# Side-chain changes in an antibody Fv modelled against an acyl carrier protein

Target, an acyl carrier protein from Hyphomicrobiales: MSEKIEAELRNVLNELGLVQDVAGEVDEDIVFADLNADSLTLMDLCVALEERYDFIVEPADVMKQATLSNLARFIATRRPERA

Starting antibody Fv: VH: DVQLQESGPSLVKPSQTLSLTCSVTGDSITRRSWSWIRKFPGNRLEYMGYVSLRGTTLYNPSLKSRISITRDTSKNQYYLDLNSVTTEDTATYYCANHPGEYWGQGTLVTVSA VL: DIVLTQSPATLSVTPGNSVSLSCRASQSVNNFLHWYQQKSHESPRLLIKYASTRLSGIPSRFRGRGRGTRFRLSINSVETEDFGMYFCQQSSSLNLTFGGGTKLEIK

The two are predicted to dock like this:
């Protein structure tokens, strides 16, 4: 489940210009502190996450997770899905 | 290649709304984030506000009550509206992406009675 | 707001010499600090993004360094085309701000 979310997040990060196509880096986790994600870009990421997963996440929550895999796990447990 | 061009009036009367258009060619405005920046006499730059690639806006707090930034994705344009202008709003206005890799040529807007 | 203080206000240099321009932030901006050049009658041109990343097409004589509150832009062997205004800008806060600029002029 979180693997699918990780792939989606990589695509979002690519769309925002924070990472390039990373086919050769599939096994390497992304550390947000290593990205050049300024305040405007983090806000864009949070808006994109709200659109895709229907819950509000703040820039501080993203940075608190520190890594892409942690963020994906955070989203998987908090997504307000109703069957 | 991406190119930006500002257009709009060069003279606006006090208390009116300053309205500018930025026309973008060479890429879709939905693929980048876009800003309005102005340069006052005396070489001071002020960041006015921004619209994200997804349509989210953020404004300089000093302008928040007077500024609106919108876009029309079908025309590949984005817009600045600055209400209730005074002579202190006289400046060269630029459109640019964020971070500012591409800039328009700038348009001087004079606010005078 | 984060205030960016650029010094000196004016820097006179003979072509061929090297210079270093300073930008100091009132609070940490991490590496979210960018450098622009603006020549007379031209739009600003982004030289360096994120403190040290030079944009494609910018000569290697331009180098940025710094983190936190203190940043520098170095120009090794200044060329006549380098004269003009230089501005730093931070994007660490949602209220983005510019420095007051340094004028680089021929001595």
């Amino acid at each position: 489940m979180s693997e699918k979310i990780e792939a989606e997040l990589r695509n979002v990060l690519n769309e925002l210009g924070l990472v390039q196509d990373v086919a050769g880096e599939v096994d390497e986790d992304i550390v947000f502190a290593d990205l050049n994600a300024d305040s405007l870009t983090l806000m864009d990421l949070c808006v994109a996450l709200e659109e895709r997963y229907d819950f509000i996440v703040e820039p501080a929550d993203v940075m608190k997770q520190a890594t892409l895999s942690n963020l994906a796990r955070f989203i998987a447990t908090r997504r307000p899905e109703r069957a | 290649d991406v190119q930006l061009q500002e257009s709009g009036p060069s003279l606006v009367k006090p208390s009116q709304t300053l309205s500018l258009t930025c026309s973008v060619t060479g890429d879709s405005i939905t693929r980048r984030s876009w800003s309005w920046i102005r340069k006052f006499p005396g070489n001071r730059l002020e960041y006015m506000g921004y619209v994200s690639l997804r349509g989210t806006t953020l404004y300089n707090p000093s302008l928040k009550s007077r500024i609106s930034i919108t876009r029309d994705t079908s025309k590949n344009q984005y817009y600045l509206d600055l209400n209730s202008v005074t002579t202190e709003d006289t400046a060269t206005y630029y459109c640019a992406n964020h971070p500012g890799e591409y800039w328009g040529q700038g348009t001087l807007v004079t606010v005078s009675a | 707001d984060i205030v960016l203080t650029q010094s000196p206000a004016t820097l006179s240099v003979t072509p061929g010499n090297s210079v270093s321009l300073s930008c100091r932030a009132s609070q940490s901006v991490n590496n979210f600090l960018h450098w622009y050049q603006q020549k007379s009658h031209e739009s600003p041109r982004l030289l360096i993004k994120y403190a040290s990343t030079r944009l494609s097409g910018i000569p290697s004589r331009f180098r940025g360094r710094g983190r936190g509150t203190r940043f520098r832009l170095s120009i090794n062997s200044v060329e006549t085309e380098d004269f003009g205004m230089y501005f730093c800008q931070q994007s660490s806060s949602l209220n983005l701000t510019f420095g007051g600029g340094t004028k680089l002029e021929i001595k």

The site comprised the target's L35–D38 loop and the helical residues E15, L16, A33, D34, S39, L40, T41, M43, D44, V47, A48 and E51, a mix of acidic and hydrophobic side chains. Antibody residues are marked HC (heavy chain) or LC (light chain), and unmarked residues belong to the target. Numbering is sequential along each chain and follows no antibody scheme.

All structures and binding effects were computed rather than measured, and may be mistaken. Each variant was built on and compared with the baseline, the best design up to that point.

## LC CDR3 and its surroundings

HC S52G + LC S93I + LC L94M was predicted to leave binding about the same. HC G52 gave up the serine's hydrogen bond to D44, LC I93 lost a backbone hydrogen bond to S39, and LC M94 only grazed S39 and L40, whereas the leucine had packed against S39 and M43. The contacts did not explain why these losses cost so little. The starting design remained the baseline.

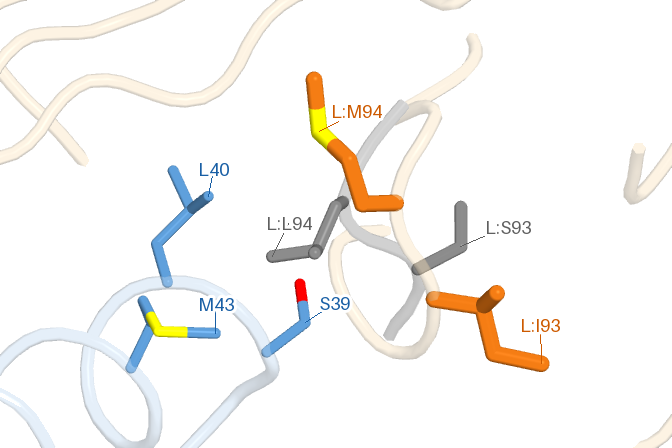
LC S93I + LC L94M near S39, L40 and M43, with old side chains in gray, new ones in orange and target residues in blue. Dashes in these pictures mark polar contacts in a single prediction; a bond that most other predictions lack is treated as absent in the text.

LC S91T + LC S93G was expected to hurt binding and was not kept. LC S91 had packed against D38 and hydrogen-bonded to both D38 and S39, while the LC S93 backbone had bonded to S39. The variant could not be placed reliably on the target. Threonine's extra methyl group may have crowded the site, or glycine may have loosened the loop.

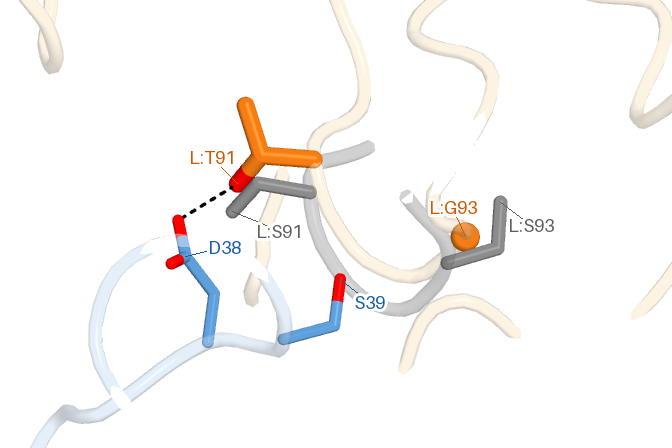
LC S91T + LC S93G beside D38 and S39.

For LC L96K, the predicted effect was strongly negative. The leucine had packed against L40, and with lysine no dependable binding pose emerged. A charge is costly to bury against a hydrocarbon side chain, which probably made this a poor place for lysine even on an acidic target. The leucine stayed.

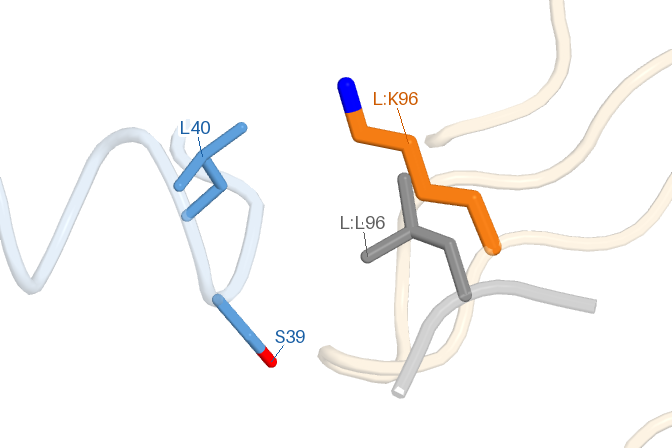
LC L96K near S39 and L40.

## HC CDR1 and CDR2 along the L40–E51 helix

HC S52L + HC T56V was predicted to strengthen binding and became the baseline. HC L52 traded the serine's hydrogen bond to D44 for packing against L40, M43 and D44, while HC V56 rested on V47 as the threonine had. Nearby, the HC L53 backbone gained a hydrogen bond to D44, LC L94 reached L40, and HC Y50 lost its bond to D44. Covering the helix's hydrophobic face appeared to outweigh the lost polar contacts, although this comparison could not divide the credit between the changes.

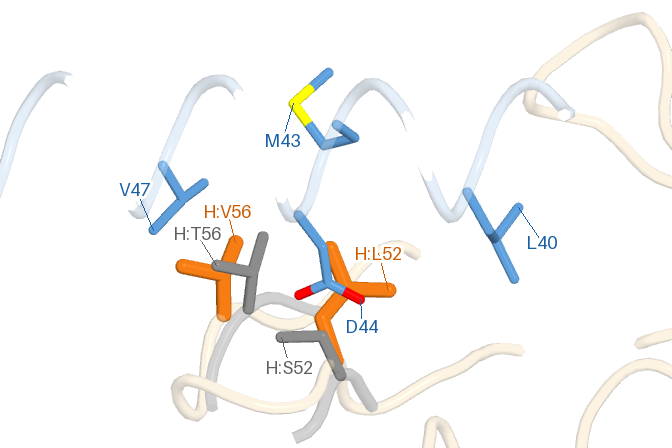
HC S52L + HC T56V against L40, M43, D44 and V47.

HC S33A had essentially no predicted effect and was not adopted. The serine had hydrogen-bonded to D44, whereas alanine made no lasting contact with the target. That bond seemed to be worth little, perhaps because water could serve the carboxylate equally well.

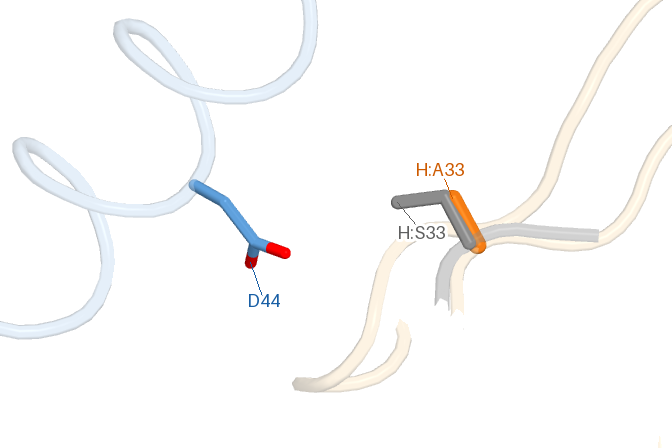
HC S33A beside D44.

HC R54K was expected neither to help nor to hurt. Arginine had formed salt bridges with E15 and E51 and packed against V47 and A48. Lysine retained the E51 bridge and the V47 contact, suggesting that a long, positively charged side chain reaching E51 was sufficient. The baseline kept arginine.

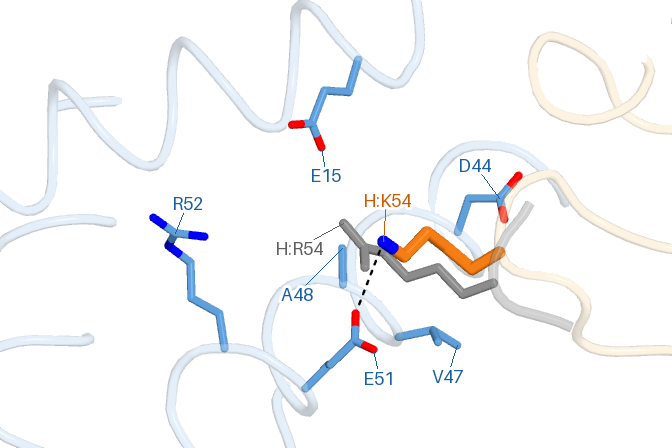
HC R54K among E15, D44, V47, A48 and E51.

HC S33I was expected to help, and it was carried forward. Isoleucine replaced the hydrogen bond to D44 with packing against L40, although HC L52 lost its own L40 contact. Since alanine had removed the same bond without benefit, the gain probably came from a side chain large enough to reach L40.

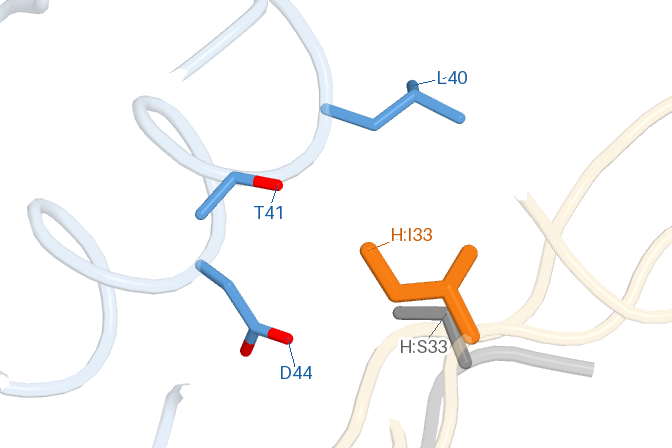
HC S33I near L40, T41 and D44.

## The flanks at L16 and N36

The predicted effect of HC L53I + LC N31K + LC T53E was positive, and all three changes entered the baseline. HC I53 preserved the leucine's packing against L16 and D44 and its backbone hydrogen bond to D44. LC K31 hydrogen-bonded to N36 and the L35 backbone, where the asparagine had only brushed N36. LC E53 also bonded to N36, whereas the threonine had had no consistent partner.

In addition, HC L52 regained L40 and the HC R54 backbone bonded to D44. The longer polar LC side chains plausibly helped by reaching the target loop, but no change was tested alone.

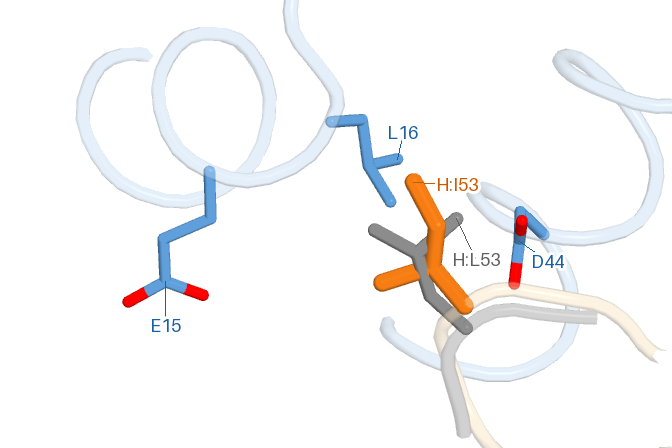
HC L53I near E15, L16 and D44.

HC I33S + HC I53L + LC E53T, which restored three starting residues, was predicted to weaken binding greatly and was discarded. HC S33 made only marginal contact with L40 and D44, HC L53 held D44 but not L16, and LC T53 lost the bond to N36. The HC R54 backbone bond to D44 also disappeared. The result agreed with the earlier benefit of HC I33, but the other reversions may have contributed.

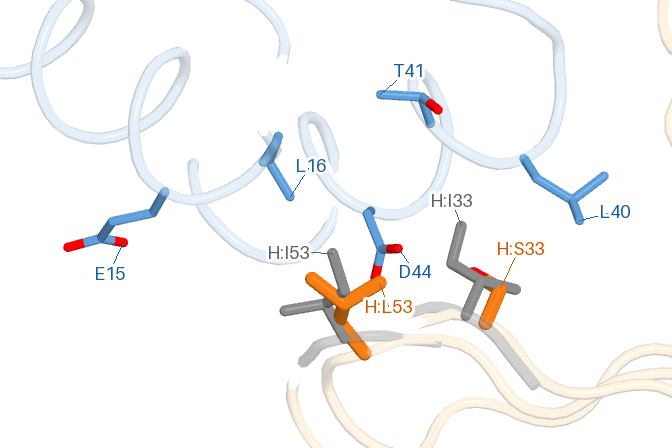
HC I33S + HC I53L near L16, L40, T41 and D44.

## The D38–L40 center and the adjoining helices

HC Y50M + LC S91R was expected to hurt severely. HC Y50 had packed against L40, and LC S91 had fitted closely against D38 and S39. No credible pose was obtained, so the new contacts were unknown. Losing the aromatic ring, adding a bulky arginine, or both could have disturbed the center of the interface. Neither change was retained.

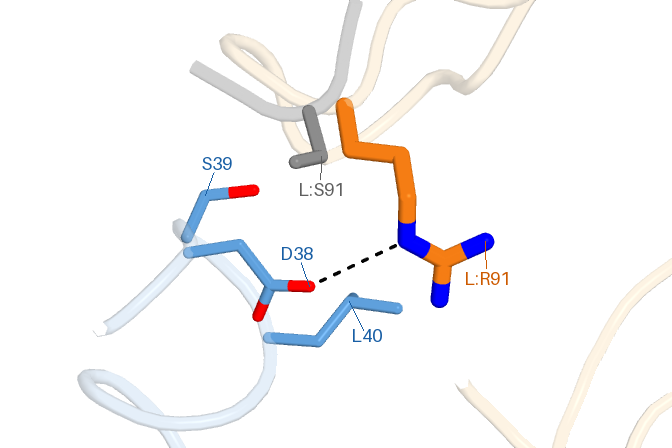
LC S91R near D38, S39 and L40.

With HC I33Q, predicted binding was about unchanged, and isoleucine remained in the baseline. Glutamine still packed against L40 and added hydrogen bonds to T41, D44 and the L40 backbone. These brought no net advantage, possibly because they only repaid the cost of removing water from the amide. Across serine, alanine, isoleucine and glutamine, reaching L40 seemed to matter more than polarity.

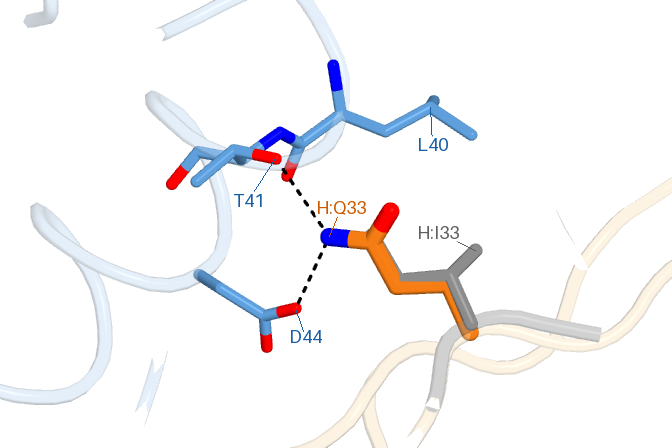
HC I33Q beside L40, T41 and D44.

For HC R54E + LC F32I + LC L94M, the predicted effect was strongly negative, and the baseline stood. The changes replaced the arginine that bridged E15 and E51, the ring that lay across N36, A37 and D38, and the leucine that touched S39, L40 and M43. The variant's position on the target could not be established. Repulsion between HC E54 and the target glutamates was a likely contributor, consistent with lysine being tolerated there, but it could not be separated from the LC changes.

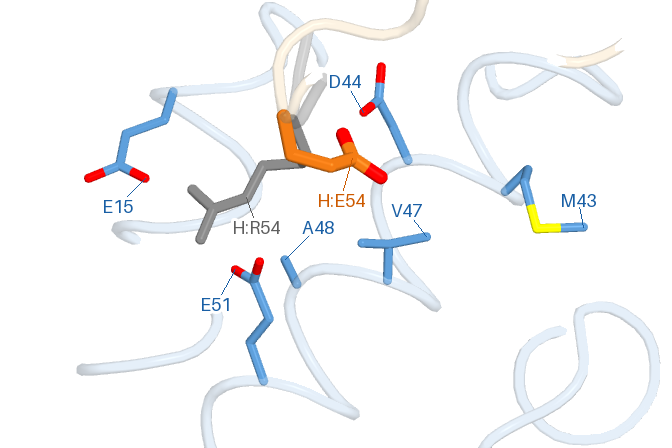
HC R54E near E15, D44, V47 and E51, with the variant superimposed on the baseline's pose.

LC F32V + LC S91R was predicted to weaken binding sharply and was set aside. Valine touched only D38, giving up the phenylalanine's contacts with N36 and A37. LC R91 formed a salt bridge with D38 and kept the backbone bonds to S39. HC L58, HC H98 and LC Y50 gained contacts, but HC L52 lost L40, HC I53 lost L16 and LC K31 lost the L35 backbone. Such scattered differences suggested a shift in fit that the salt bridge could not offset.

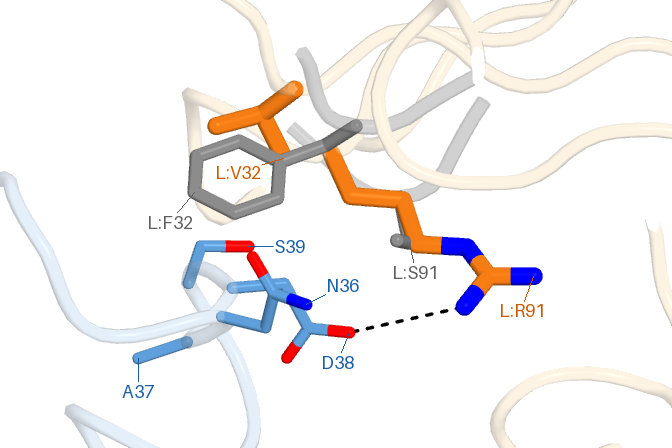
LC F32V + LC S91R against N36, A37, D38 and S39.

The single reversion HC L52S was expected to hurt binding badly, so leucine was kept. Serine recovered its hydrogen bond to D44 but gave up the packing against L40, M43 and D44. HC I53 also lost L16, HC R54 lost its bridge to E15, and LC L94 lost L40. This isolated the value of HC L52, which appeared both to cover the helix and to steady neighboring contacts.

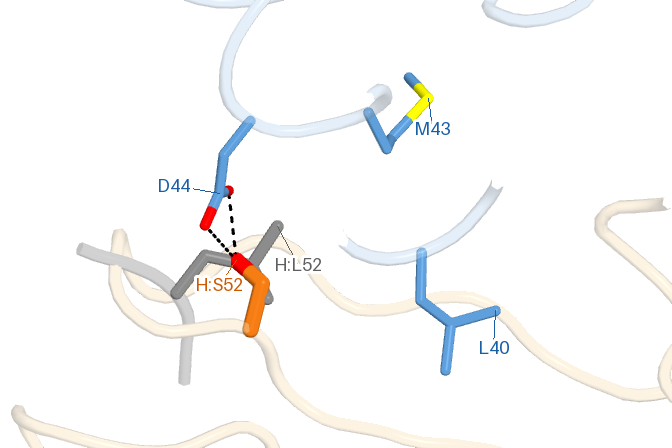
HC L52S facing L40, M43 and D44.

HC L58F + LC S91R had a large negative predicted effect and was not taken forward. Phenylalanine packed against M43, which the leucine had scarcely reached. LC R91 again bridged to D38 and held S39, and LC Y50 gained packing and a hydrogen bond with D38. These added contacts did not account for the outcome. Every variant containing LC R91 had fared much worse than its baseline, hinting at crowding or a poorly accommodated charge, although arginine was never tested alone.

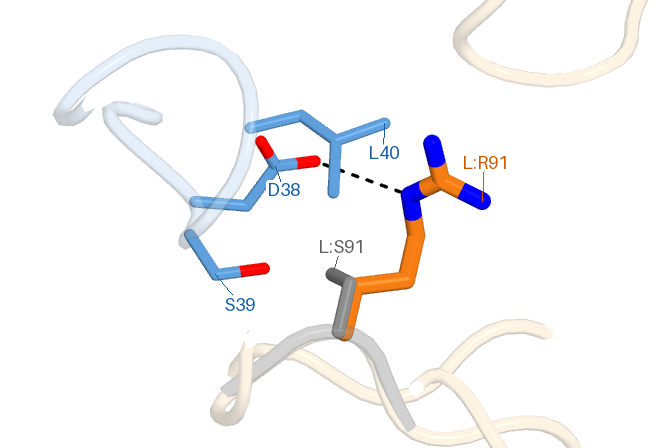
LC S91R beside D38, S39 and L40.

HC Y50D + LC L96W was predicted to weaken binding, and both changes were dropped. Each new residue still packed against L40, while HC H98 gained packing with D38 and the LC L94 backbone bonded to S39. The cost may have lain in the kind of contact: aspartate put a negative charge beside a leucine on an acidic surface, and tryptophan may have been too large for its space.

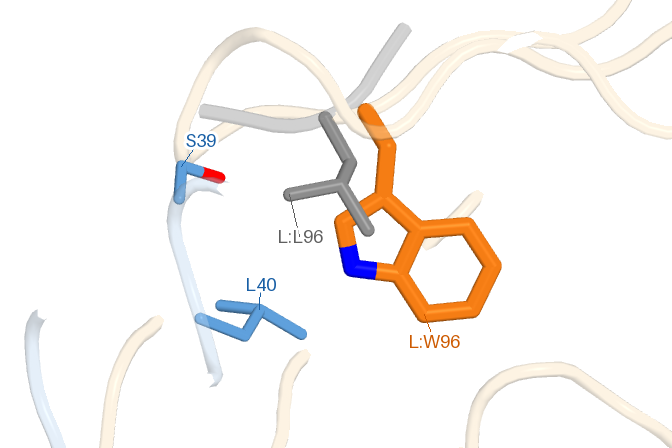
LC L96W near S39 and L40.

HC I53Y + LC Y50F was expected to hurt and did not replace the baseline. HC Y53 retained the isoleucine's contacts with L16 and D44, adding packing against E15 and a hydrogen bond to the L16 backbone. LC F50 packed against N36 as the tyrosine had, but lacked its hydroxyl. The contacts offered no clear explanation, and either change could have been responsible.

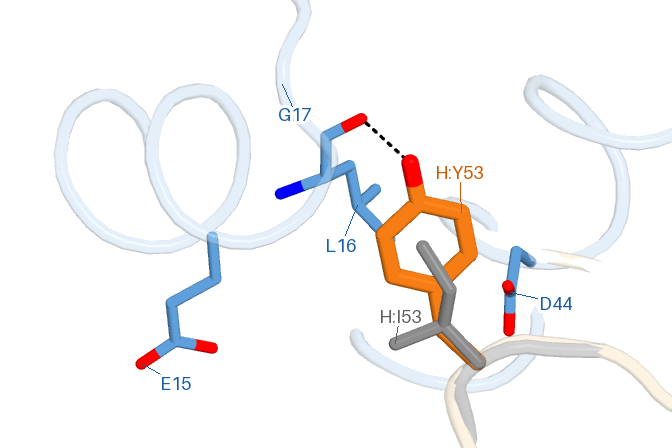
HC I53Y near E15, L16, G17 and D44.

## What the predictions favor at this site

The best design carried HC S33I + HC S52L + HC L53I + HC T56V + LC N31K + LC T53E. It was predicted to bind far more strongly than the starting Fv, and its interface was modelled with confidence.

Its sequence was: VH: DVQLQESGPSLVKPSQTLSLTCSVTGDSITRRIWSWIRKFPGNRLEYMGYVLIRGVTLYNPSLKSRISITRDTSKNQYYLDLNSVTTEDTATYYCANHPGEYWGQGTLVTVSA VL: DIVLTQSPATLSVTPGNSVSLSCRASQSVNKFLHWYQQKSHESPRLLIKYASERLSGIPSRFRGRGRGTRFRLSINSVETEDFGMYFCQQSSSLNLTFGGGTKLEIK

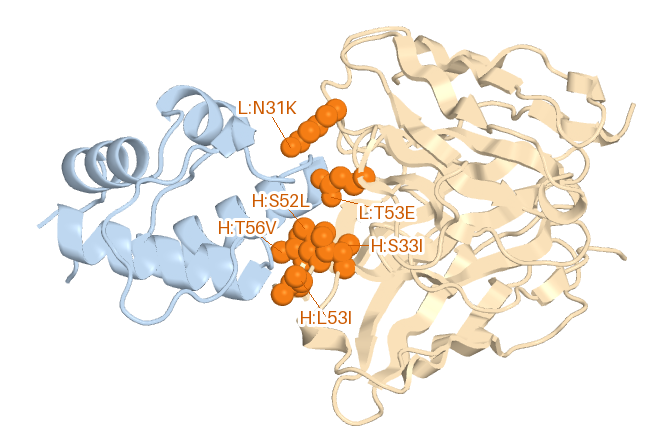
The whole final complex, with the target in pale blue, the antibody in pale orange and side chains that differ from the start as orange spheres.

The predictions favored hydrophobic cover over L40 and M43. The clearest evidence supported leucine at HC 52, an uncharged side chain long enough to reach L40 at HC 33 (isoleucine or glutamine), and leucine over lysine at LC 96. HC Y50, HC H98 and LC L94 completed the enclosure of L40, while HC I53 and HC V56 extended the packing to L16 and V47.

Polar contacts lay around this core. Arginine or lysine at HC 54 paired with E51, and the HC CDR2 backbone bonded to D44. LC S91 held D38 and S39, with HC H98 also bonding to D38. LC F32 and LC Y50 packed against the target loop, and the longer polar LC K31 and LC E53 reached N36.

The predictions argued against charges beside L40, a negative charge at HC 54, larger residues at LC 91 and loss of the LC F32 ring, although apart from LC L96K these warnings rested on combined changes. They also gave no reason to trade packing for a serine hydrogen bond to D44, or to assume that an extra hydrogen bond or salt bridge would improve a design.